Designing a minibinder against a Prevotella RelE/ParE family toxin

An arginine stands out on the surface of this target, a type II toxin-antitoxin system RelE/ParE family toxin from Prevotella. It sits where an exposed strand gives way to a helix, and a 94-residue minibinder is modelled against that stretch.

Target sequence: MARLIEFSRRSTGQLQKILTFYDERNGSDNYSRHFLKCLLEDVHRIAQTPTASSPSTRSDVRFFYLMGFTIIFRYNSKRVIVLSIRSSARKPLKIYQIK

Starting binder: SRRDRVAAVLRRTFPDAEVEVLEGKVPPSVILRSPPGPLLLEFFREDDVDVASVEPDSDIELAFRFEISDDDSDEELRRKVGYQVRLTLEALAQ

Structure prediction before any mutation:
Amino acid sequence: MARLIEFSRRSTGQLQKILTFYDERNGSDNYSRHFLKCLLEDVHRIAQTPTASSPSTRSDVRFFYLMGFTIIFRYNSKRVIVLSIRSSARKPLKIYQIK
Amino acid sequence: SRRDRVAAVLRRTFPDAEVEVLEGKVPPSVILRSPPGPLLLEFFREDDVDVASVEPDSDIELAFRFEISDDDSDEELRRKVGYQVRLTLEALAQ
Repeated sequence: MARLIEFSRRSTGQLQKILTFYDERNGSDNYSRHFLKCLLEDVHRIAQTPTASSPSTRSDVRFFYLMGFTIIFRYNSKRVIVLSIRSSARKPLKIYQIK
Repeated sequence: SRRDRVAAVLRRTFPDAEVEVLEGKVPPSVILRSPPGPLLLEFFREDDVDVASVEPDSDIELAFRFEISDDDSDEELRRKVGYQVRLTLEALAQ
């Protein structure tokens, strides 16, 4: 009944960069572990109720905010696929707008 | 093969884990058995590898897709695969 959670190649790479950045800057993994925990808690919640998020210009693509990042995902009845994890200070990706 | 190279790398990187090559499976696959695992690594065409949690008799709960290259040295492959396996195990422990 719960959807499978998948991180795309793009979002996996983005997550790795974010975690590595925090680890190197802080000299410890405390903040990066906290970020990972919060991310997975939110993605698990979204996997149960995807519409508890913000809509995009595509009907099957939605997003939510976490700790200064925008998490963009796609879903169907079986899966939630995290597509991108971007700093919220950056412009939205054009590929998630219908044009 | 990428599968066999990665299996060898996994055995060196996680000496306490059991690493099983699934002969004949499509796509080529390896299981790594280490708590809170096990993990299934599937080697797709191109450079894509999927690392996913595997529970007996249930669907895969969590998967990460990442990239390796035939051009990666053994050291680079160990870093990429080792990091992603550790990340996946940590994510499952949450």

The arginine is target R9, which initially forms salt bridges with binder D48 and E67. The binder's fourth strand pairs with target I5 and F7, while its second helix lies across the target's helices. All structures and effects on binding here are computational predictions, not measurements. Each step makes substitutions in the parent sequence, meaning the best design so far, and is compared with it.

1. Q: What would you expect E61Y to do to binding strength? A: Probably strengthen it greatly. This binder loop position keeps its backbone hydrogen bond to target I5, and the tyrosine adds contact with target L4. The gain may come from shedding a negative charge, from the added nonpolar surface, or both. E61Y enters the parent sequence.

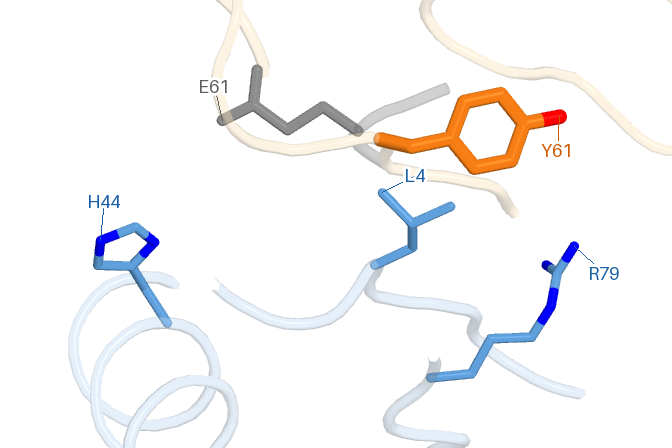
E61Y near target L4, H44 and R79, with the old side chain in gray, the new one in orange and target residues in blue. Throughout, dashed lines are the polar contacts of just the one model drawn; the discussion ignores those that don't recur across predictions.

2. Q: After V51P, how well does the binder bind? A: Probably much better than before. Neither valine nor proline holds a lasting contact with the target, but the pose shifts. Binder F44 comes against target R9, and R45 and D48 make backbone hydrogen bonds to it. The D48 salt bridge goes, as do contacts of binder I60 with target H44 and Y61 with target L4. Proline restricts the backbone, so it may shape the loop to fit R9. V51P is carried forward.

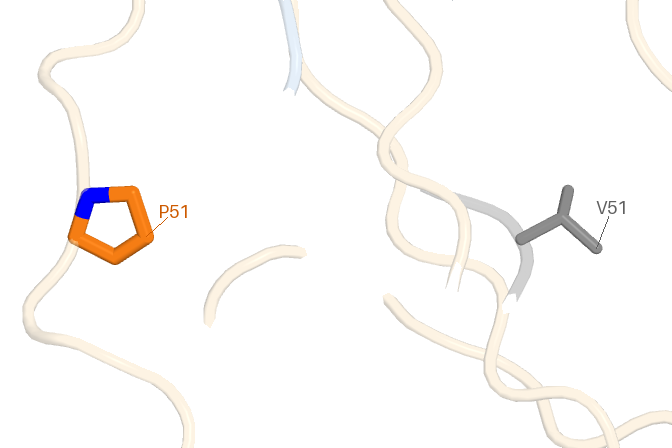
V51P, with the old binder laid onto the new pose and no target residue close enough to draw.

3. Q: What follows from F64V+E67I+Y83E for target engagement? A: Probably far weaker engagement, with no reliable placement of the binder. In the parent sequence, strand residue F64 rests against target F7, T12 and L15, E67 pairs with target R9, and helix residue Y83 hydrogen-bonds to target D23. Less hydrophobic bulk, a lost salt bridge and an acid facing an acid could each hurt, and their effects cannot be separated. The set is discarded.

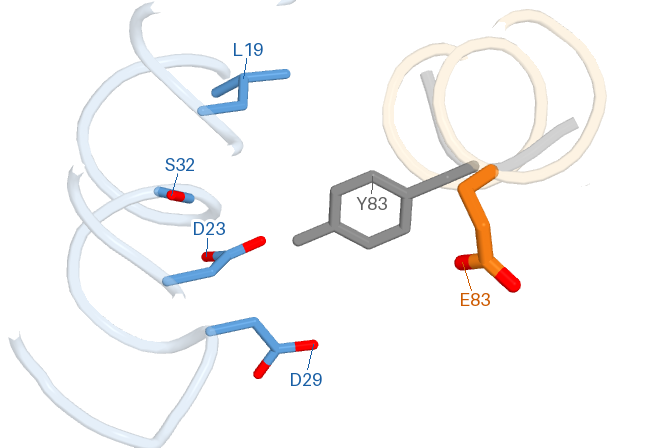
Y83E laid onto the earlier design's pose, near target L19, D23, D29 and S32.

4. Q: What, if anything, should Y61F do to binding strength? A: Probably nothing. Phenylalanine keeps the backbone bond to target I5 and the contact with target H44, but loses tyrosine's hydrogen bond to H44, suggesting that the hydroxyl is dispensable. Elsewhere, binder E55 forms a salt bridge with target R79, which the like-charged binder R65 also approaches. Y61 stays.

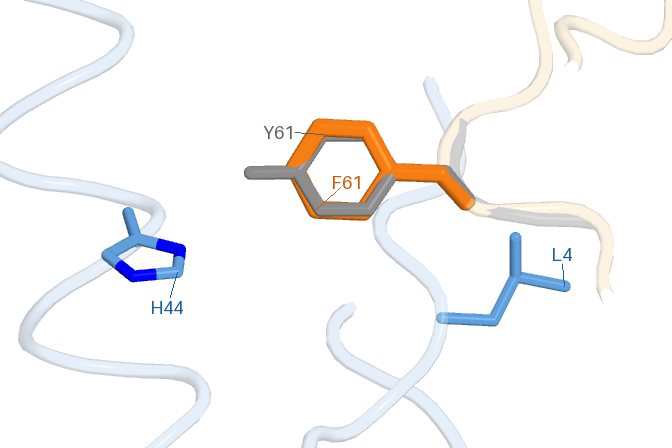
Y61F beside target L4 and H44.

5. Q: How well does the binder bind with Y61F+A63L+F66Y? A: Probably about as well as before. F61 loses touch with target H44 but keeps its backbone bond to I5. In the strand, L63 preserves alanine's backbone pairing with target I5 and F7 and its contact with E6, while Y66 meets target T12 as phenylalanine does. Pairing uses main-chain atoms, which may explain the tolerance. None is kept.

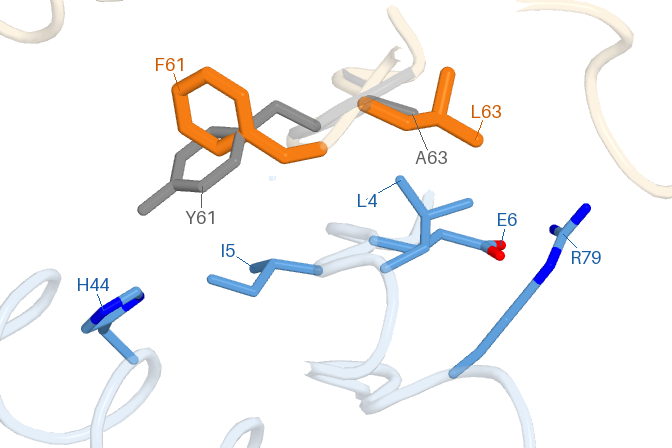
A63L and Y61F with target L4, I5, E6, H44 and R79.

6. Q: What is the consequence of V54F for target engagement? A: Probably no change. This loop residue bonds to target R79 through its backbone either way, so the ring appears to add little. Along the binder helix, A91 gains target L36, while T88 leaves target L40 and E90 loses its salt bridge with target R33. V54 stays.

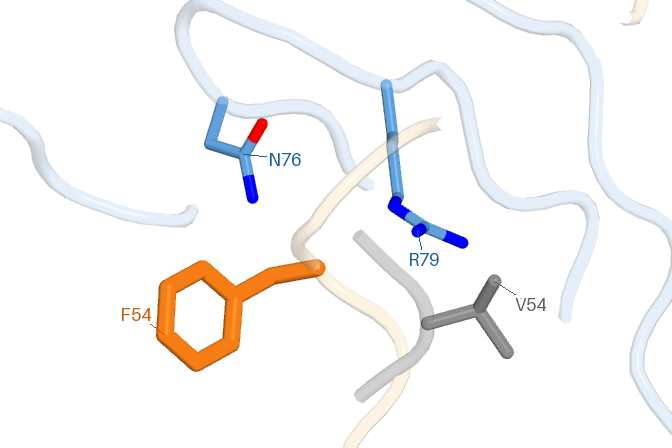
V54F near target N76 and R79, with the old binder laid onto the new pose.

7. Q: How would you expect L62A+R65G+T88I to affect binding strength? A: Probably weaken it. In the strand, A62 still reaches target I5 but no longer F7. G65 keeps the backbone bond to target T12 but gives up arginine's salt bridge with E6 and its contacts with S8 and R9. In the helix, position 88 moves from target L40 to L36. Binder Y61 also loses its bond to I5, and F64 leaves T12 and L15. A loosened strand is a plausible cause, though no substitution is isolated. The set is dropped.

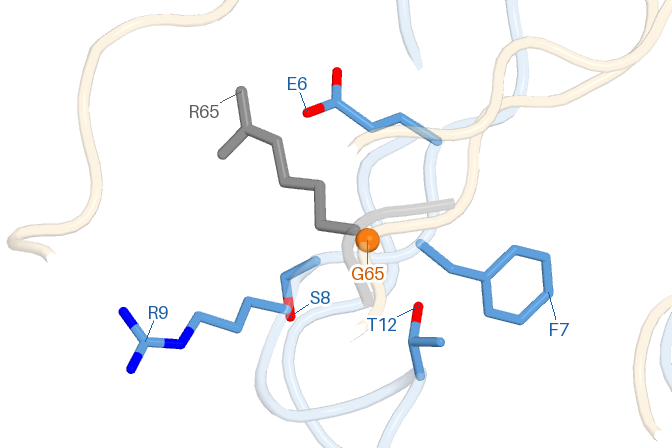
R65G alongside target E6, F7, S8, R9 and T12.

8. Q: After E55Y, how well does the binder bind? A: Probably about as well as before. The loop glutamate only grazes target R79, whereas tyrosine lies against target L4, E6 and R79 and hydrogen-bonds to E6. Binder V54 loses its backbone bond to R79, which may offset the new contacts. E55 stays.

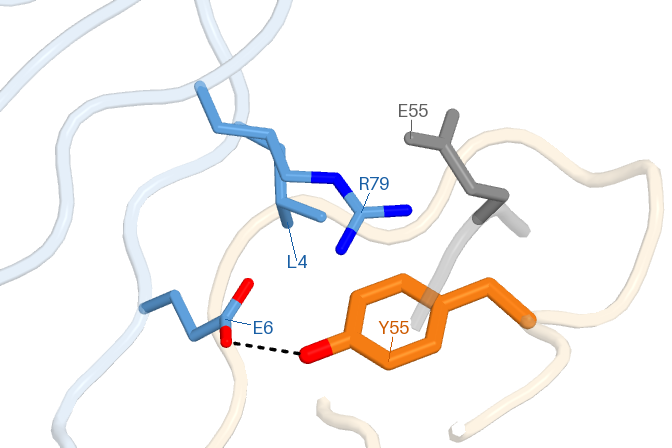
E55Y with target L4, E6 and R79, the old binder laid onto the new pose.

9. Q: What does E46D mean for target engagement? A: Probably no change. The loop glutamate makes a backbone hydrogen bond to target R9, while the shorter aspartate only brushes it. Neighboring binder residues also hold R9, perhaps making this bond expendable. The parent sequence is unchanged.

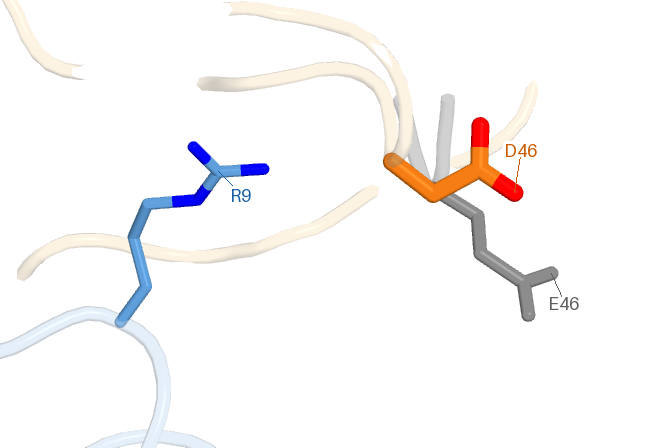
E46D next to target R9.

10. Q: What would you expect of binding strength with T88D? A: Probably a large drop. In the binder helix, threonine sits against target L40, whereas aspartate meets L36. A charge among leucines is hard to solvate, a likely source of the penalty. Binder I60, F64 and Q84 also lose contacts with target L4, L15 and Q16, respectively, although R65 gains a backbone bond to F7 and A91 reaches L36. T88 stays.

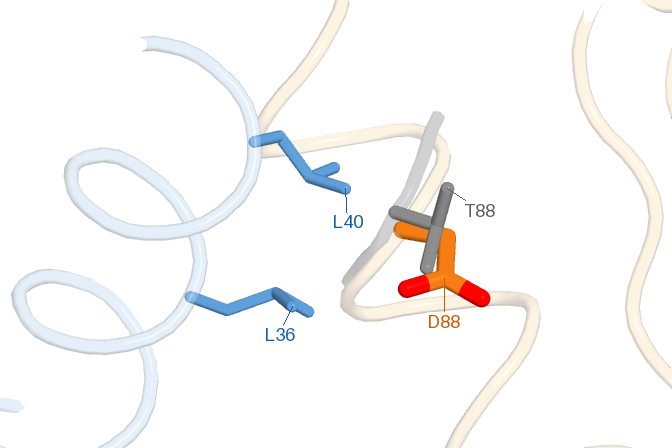
T88D beside target L36 and L40.

11. Q: How well does the binder bind after E55M? A: Probably about as well as before. Methionine replaces a glancing contact with target R79 by fuller contact with L4 and R79. As with tyrosine, binder V54 loses its bond to R79, so the changes may cancel. E55M is not kept.

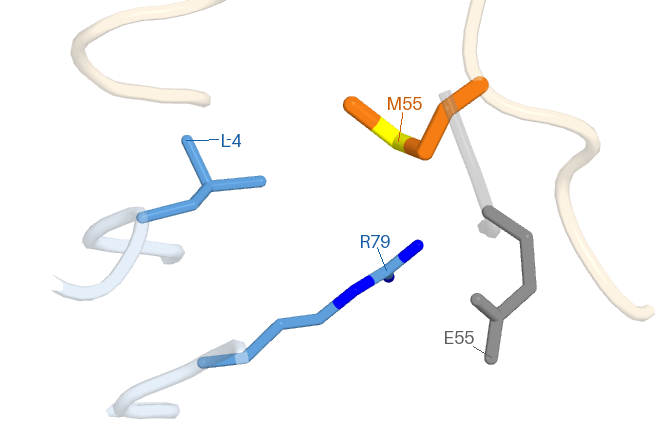
E55M near target L4 and R79, with the old binder laid onto the new pose.

12. Q: What is the consequence of R45E+D50F+E55K for target engagement? A: Probably no change. All three lie in binder loops. E45 retains the backbone bond to target R9, F50 gives up aspartate's salt bridge with R9, and K55 skims target R79 as glutamate does. Binder V54 gains target L4, and R65 bonds to the backbone of target F7. These loop charges seem to matter little, unless their effects cancel. None is adopted.

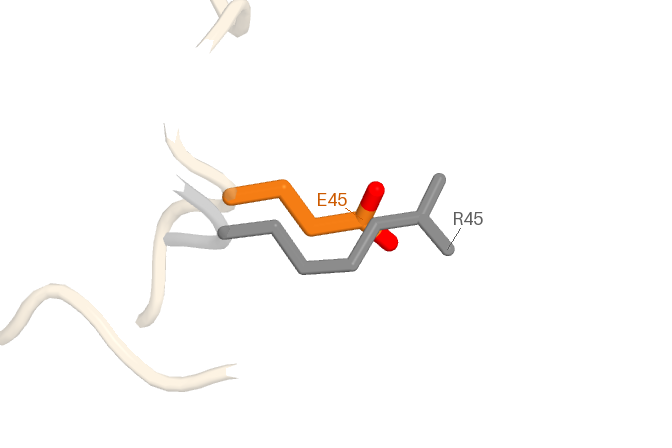
R45E, with no target residue near enough to draw.

13. Q: What should R45L+D48S+Y83H do to binding strength? A: Probably nothing. L45 and S48 keep their backbone bonds to target R9, and serine adds a further hydrogen bond as binder E46 loses its own. H83 preserves the hydrogen bond to target D23 without tyrosine's broader contact, while binder Q84 and L87 gain target Q16 and L19. Retaining most of the hydrogen bonding may be enough. The parent sequence stands.

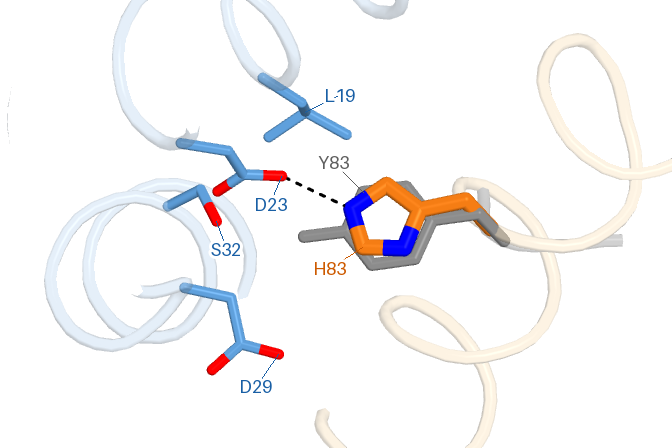
Y83H among target L19, D23, D29 and S32.

14. Q: After V49I, how well does the binder bind? A: Probably about as well as before. Both side chains sit at the fringe of target R9, so the extra carbon seems to have little to touch. Binder A63 loses contact with target E6 at no evident cost. V49 stays.

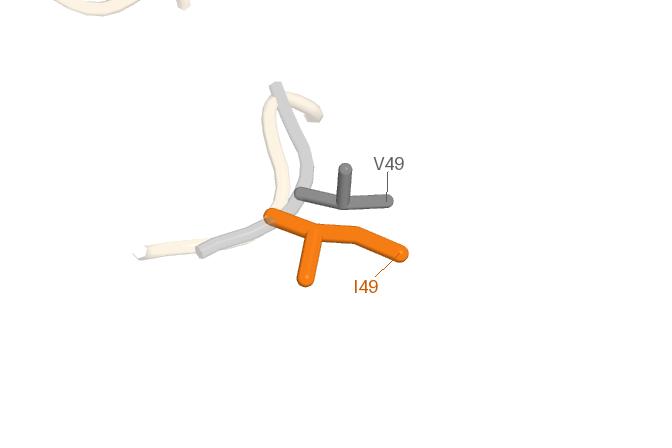
V49I, with no target residue within drawing range.

15. Q: What follows from V49R for target engagement? A: Probably no change. Arginine, like valine, only grazes target R9, perhaps too lightly for the like charges to matter. Binder V54 and P56 pick up target L4 and K78. V49R is set aside.

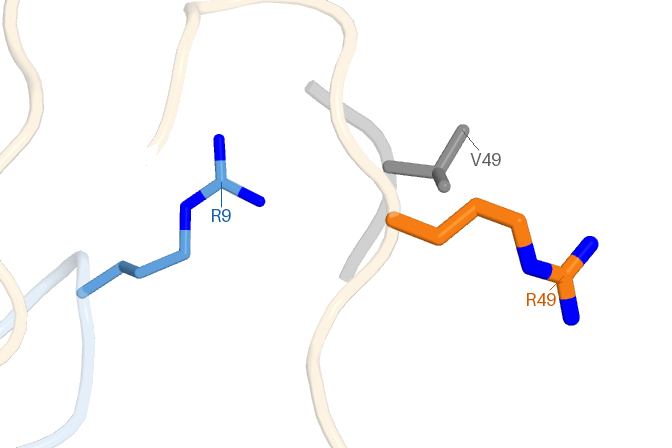
V49R near target R9.

16. Q: What would you expect F66D to do to binding strength? A: Probably weaken it severely, and no dependable pose emerges. This strand phenylalanine rests against target T12, a contact that tyrosine preserves in step 5. Aspartate replaces the ring with a small charged group, which may disrupt the interface, the binder's own fold, or both. F66 stays.

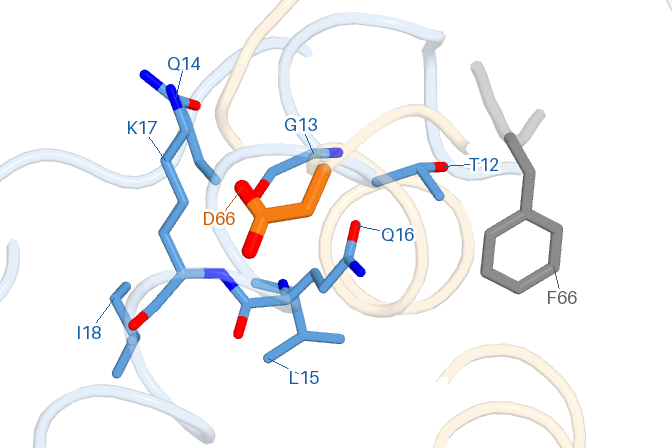
F66D laid onto the earlier design's pose, beside target residues T12 through I18.

17. Q: How well does the binder bind with F44L+E55L+Y61R? A: Probably better than before. L44, in the third strand, keeps the contact with target R9, and L55 settles against target L4 and R79. R61 retains the backbone bond to I5 but leaves H44. Binder S53 takes over from V54 in bonding to R79, and R65 pairs with the F7 backbone. Against that, binder I60 and F64 lose target L4 and L15, and E42 nears the like-charged target E6. The contacts do not clearly explain the gain, and no single substitution can be credited. All three are carried forward.

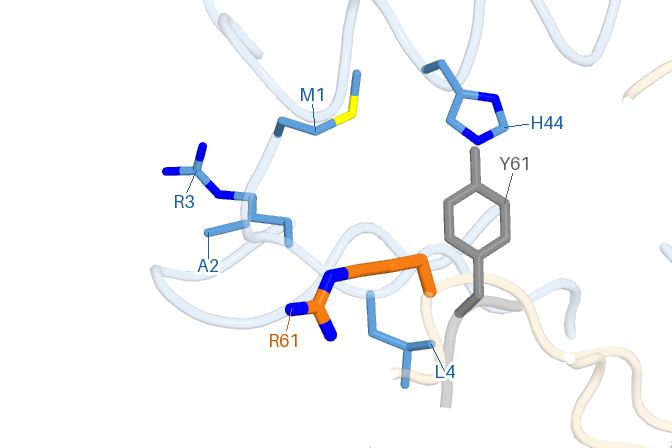
Y61R near target M1, A2, R3, L4 and H44.

The best design comes from step 17 and differs from the start by F44L+V51P+E55L+E61R. Its modelled interface is confident, and its predicted binding is far better than the starting binder's.

Final binder: SRRDRVAAVLRRTFPDAEVEVLEGKVPPSVILRSPPGPLLLEFLREDDVDPASVLPDSDIRLAFRFEISDDDSDEELRRKVGYQVRLTLEALAQ

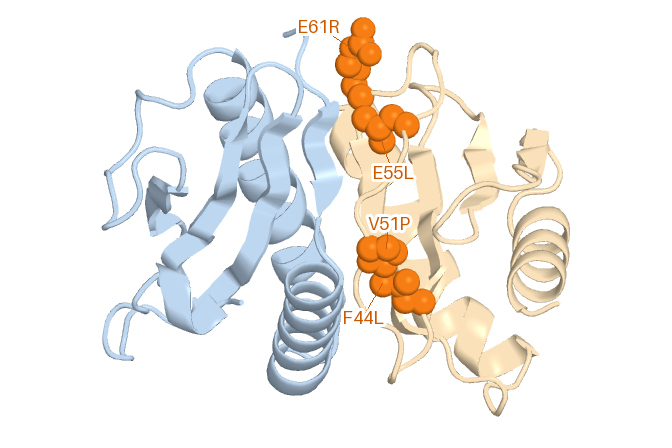
The whole final complex, with the target in pale blue, the binder in pale orange and side chains that differ from the start as orange spheres.

For this target, the predictions favor a binder strand that pairs with target I5 and F7 through positions 61, 63 and 65. They favor keeping large hydrophobic side chains at 62 and 64, against target I5, F7 and T12, and an aromatic one at 66. Position 61 fares better as tyrosine than as glutamate, but phenylalanine serves too, as does arginine in combination, so avoiding the acid may matter more than having a ring.

Around target R9, the predictions favor backbone hydrogen bonds from binder 45 and 48, with proline at 51 and leucine or phenylalanine at 44. Loop side chains at 45, 46, 48, 49, 50, 54 and 55 tolerate change, and extra contact at 55 brings no predicted gain alone. On the binder helix, the favored designs keep a hydrogen-bonding ring at 83 facing target D23 and an uncharged residue at 88 near target L36 and L40. The clearest things to avoid are aspartate at 66 or 88. Combined substitutions also warn, less specifically, against trimming the strand's large side chains or placing an acid at 83.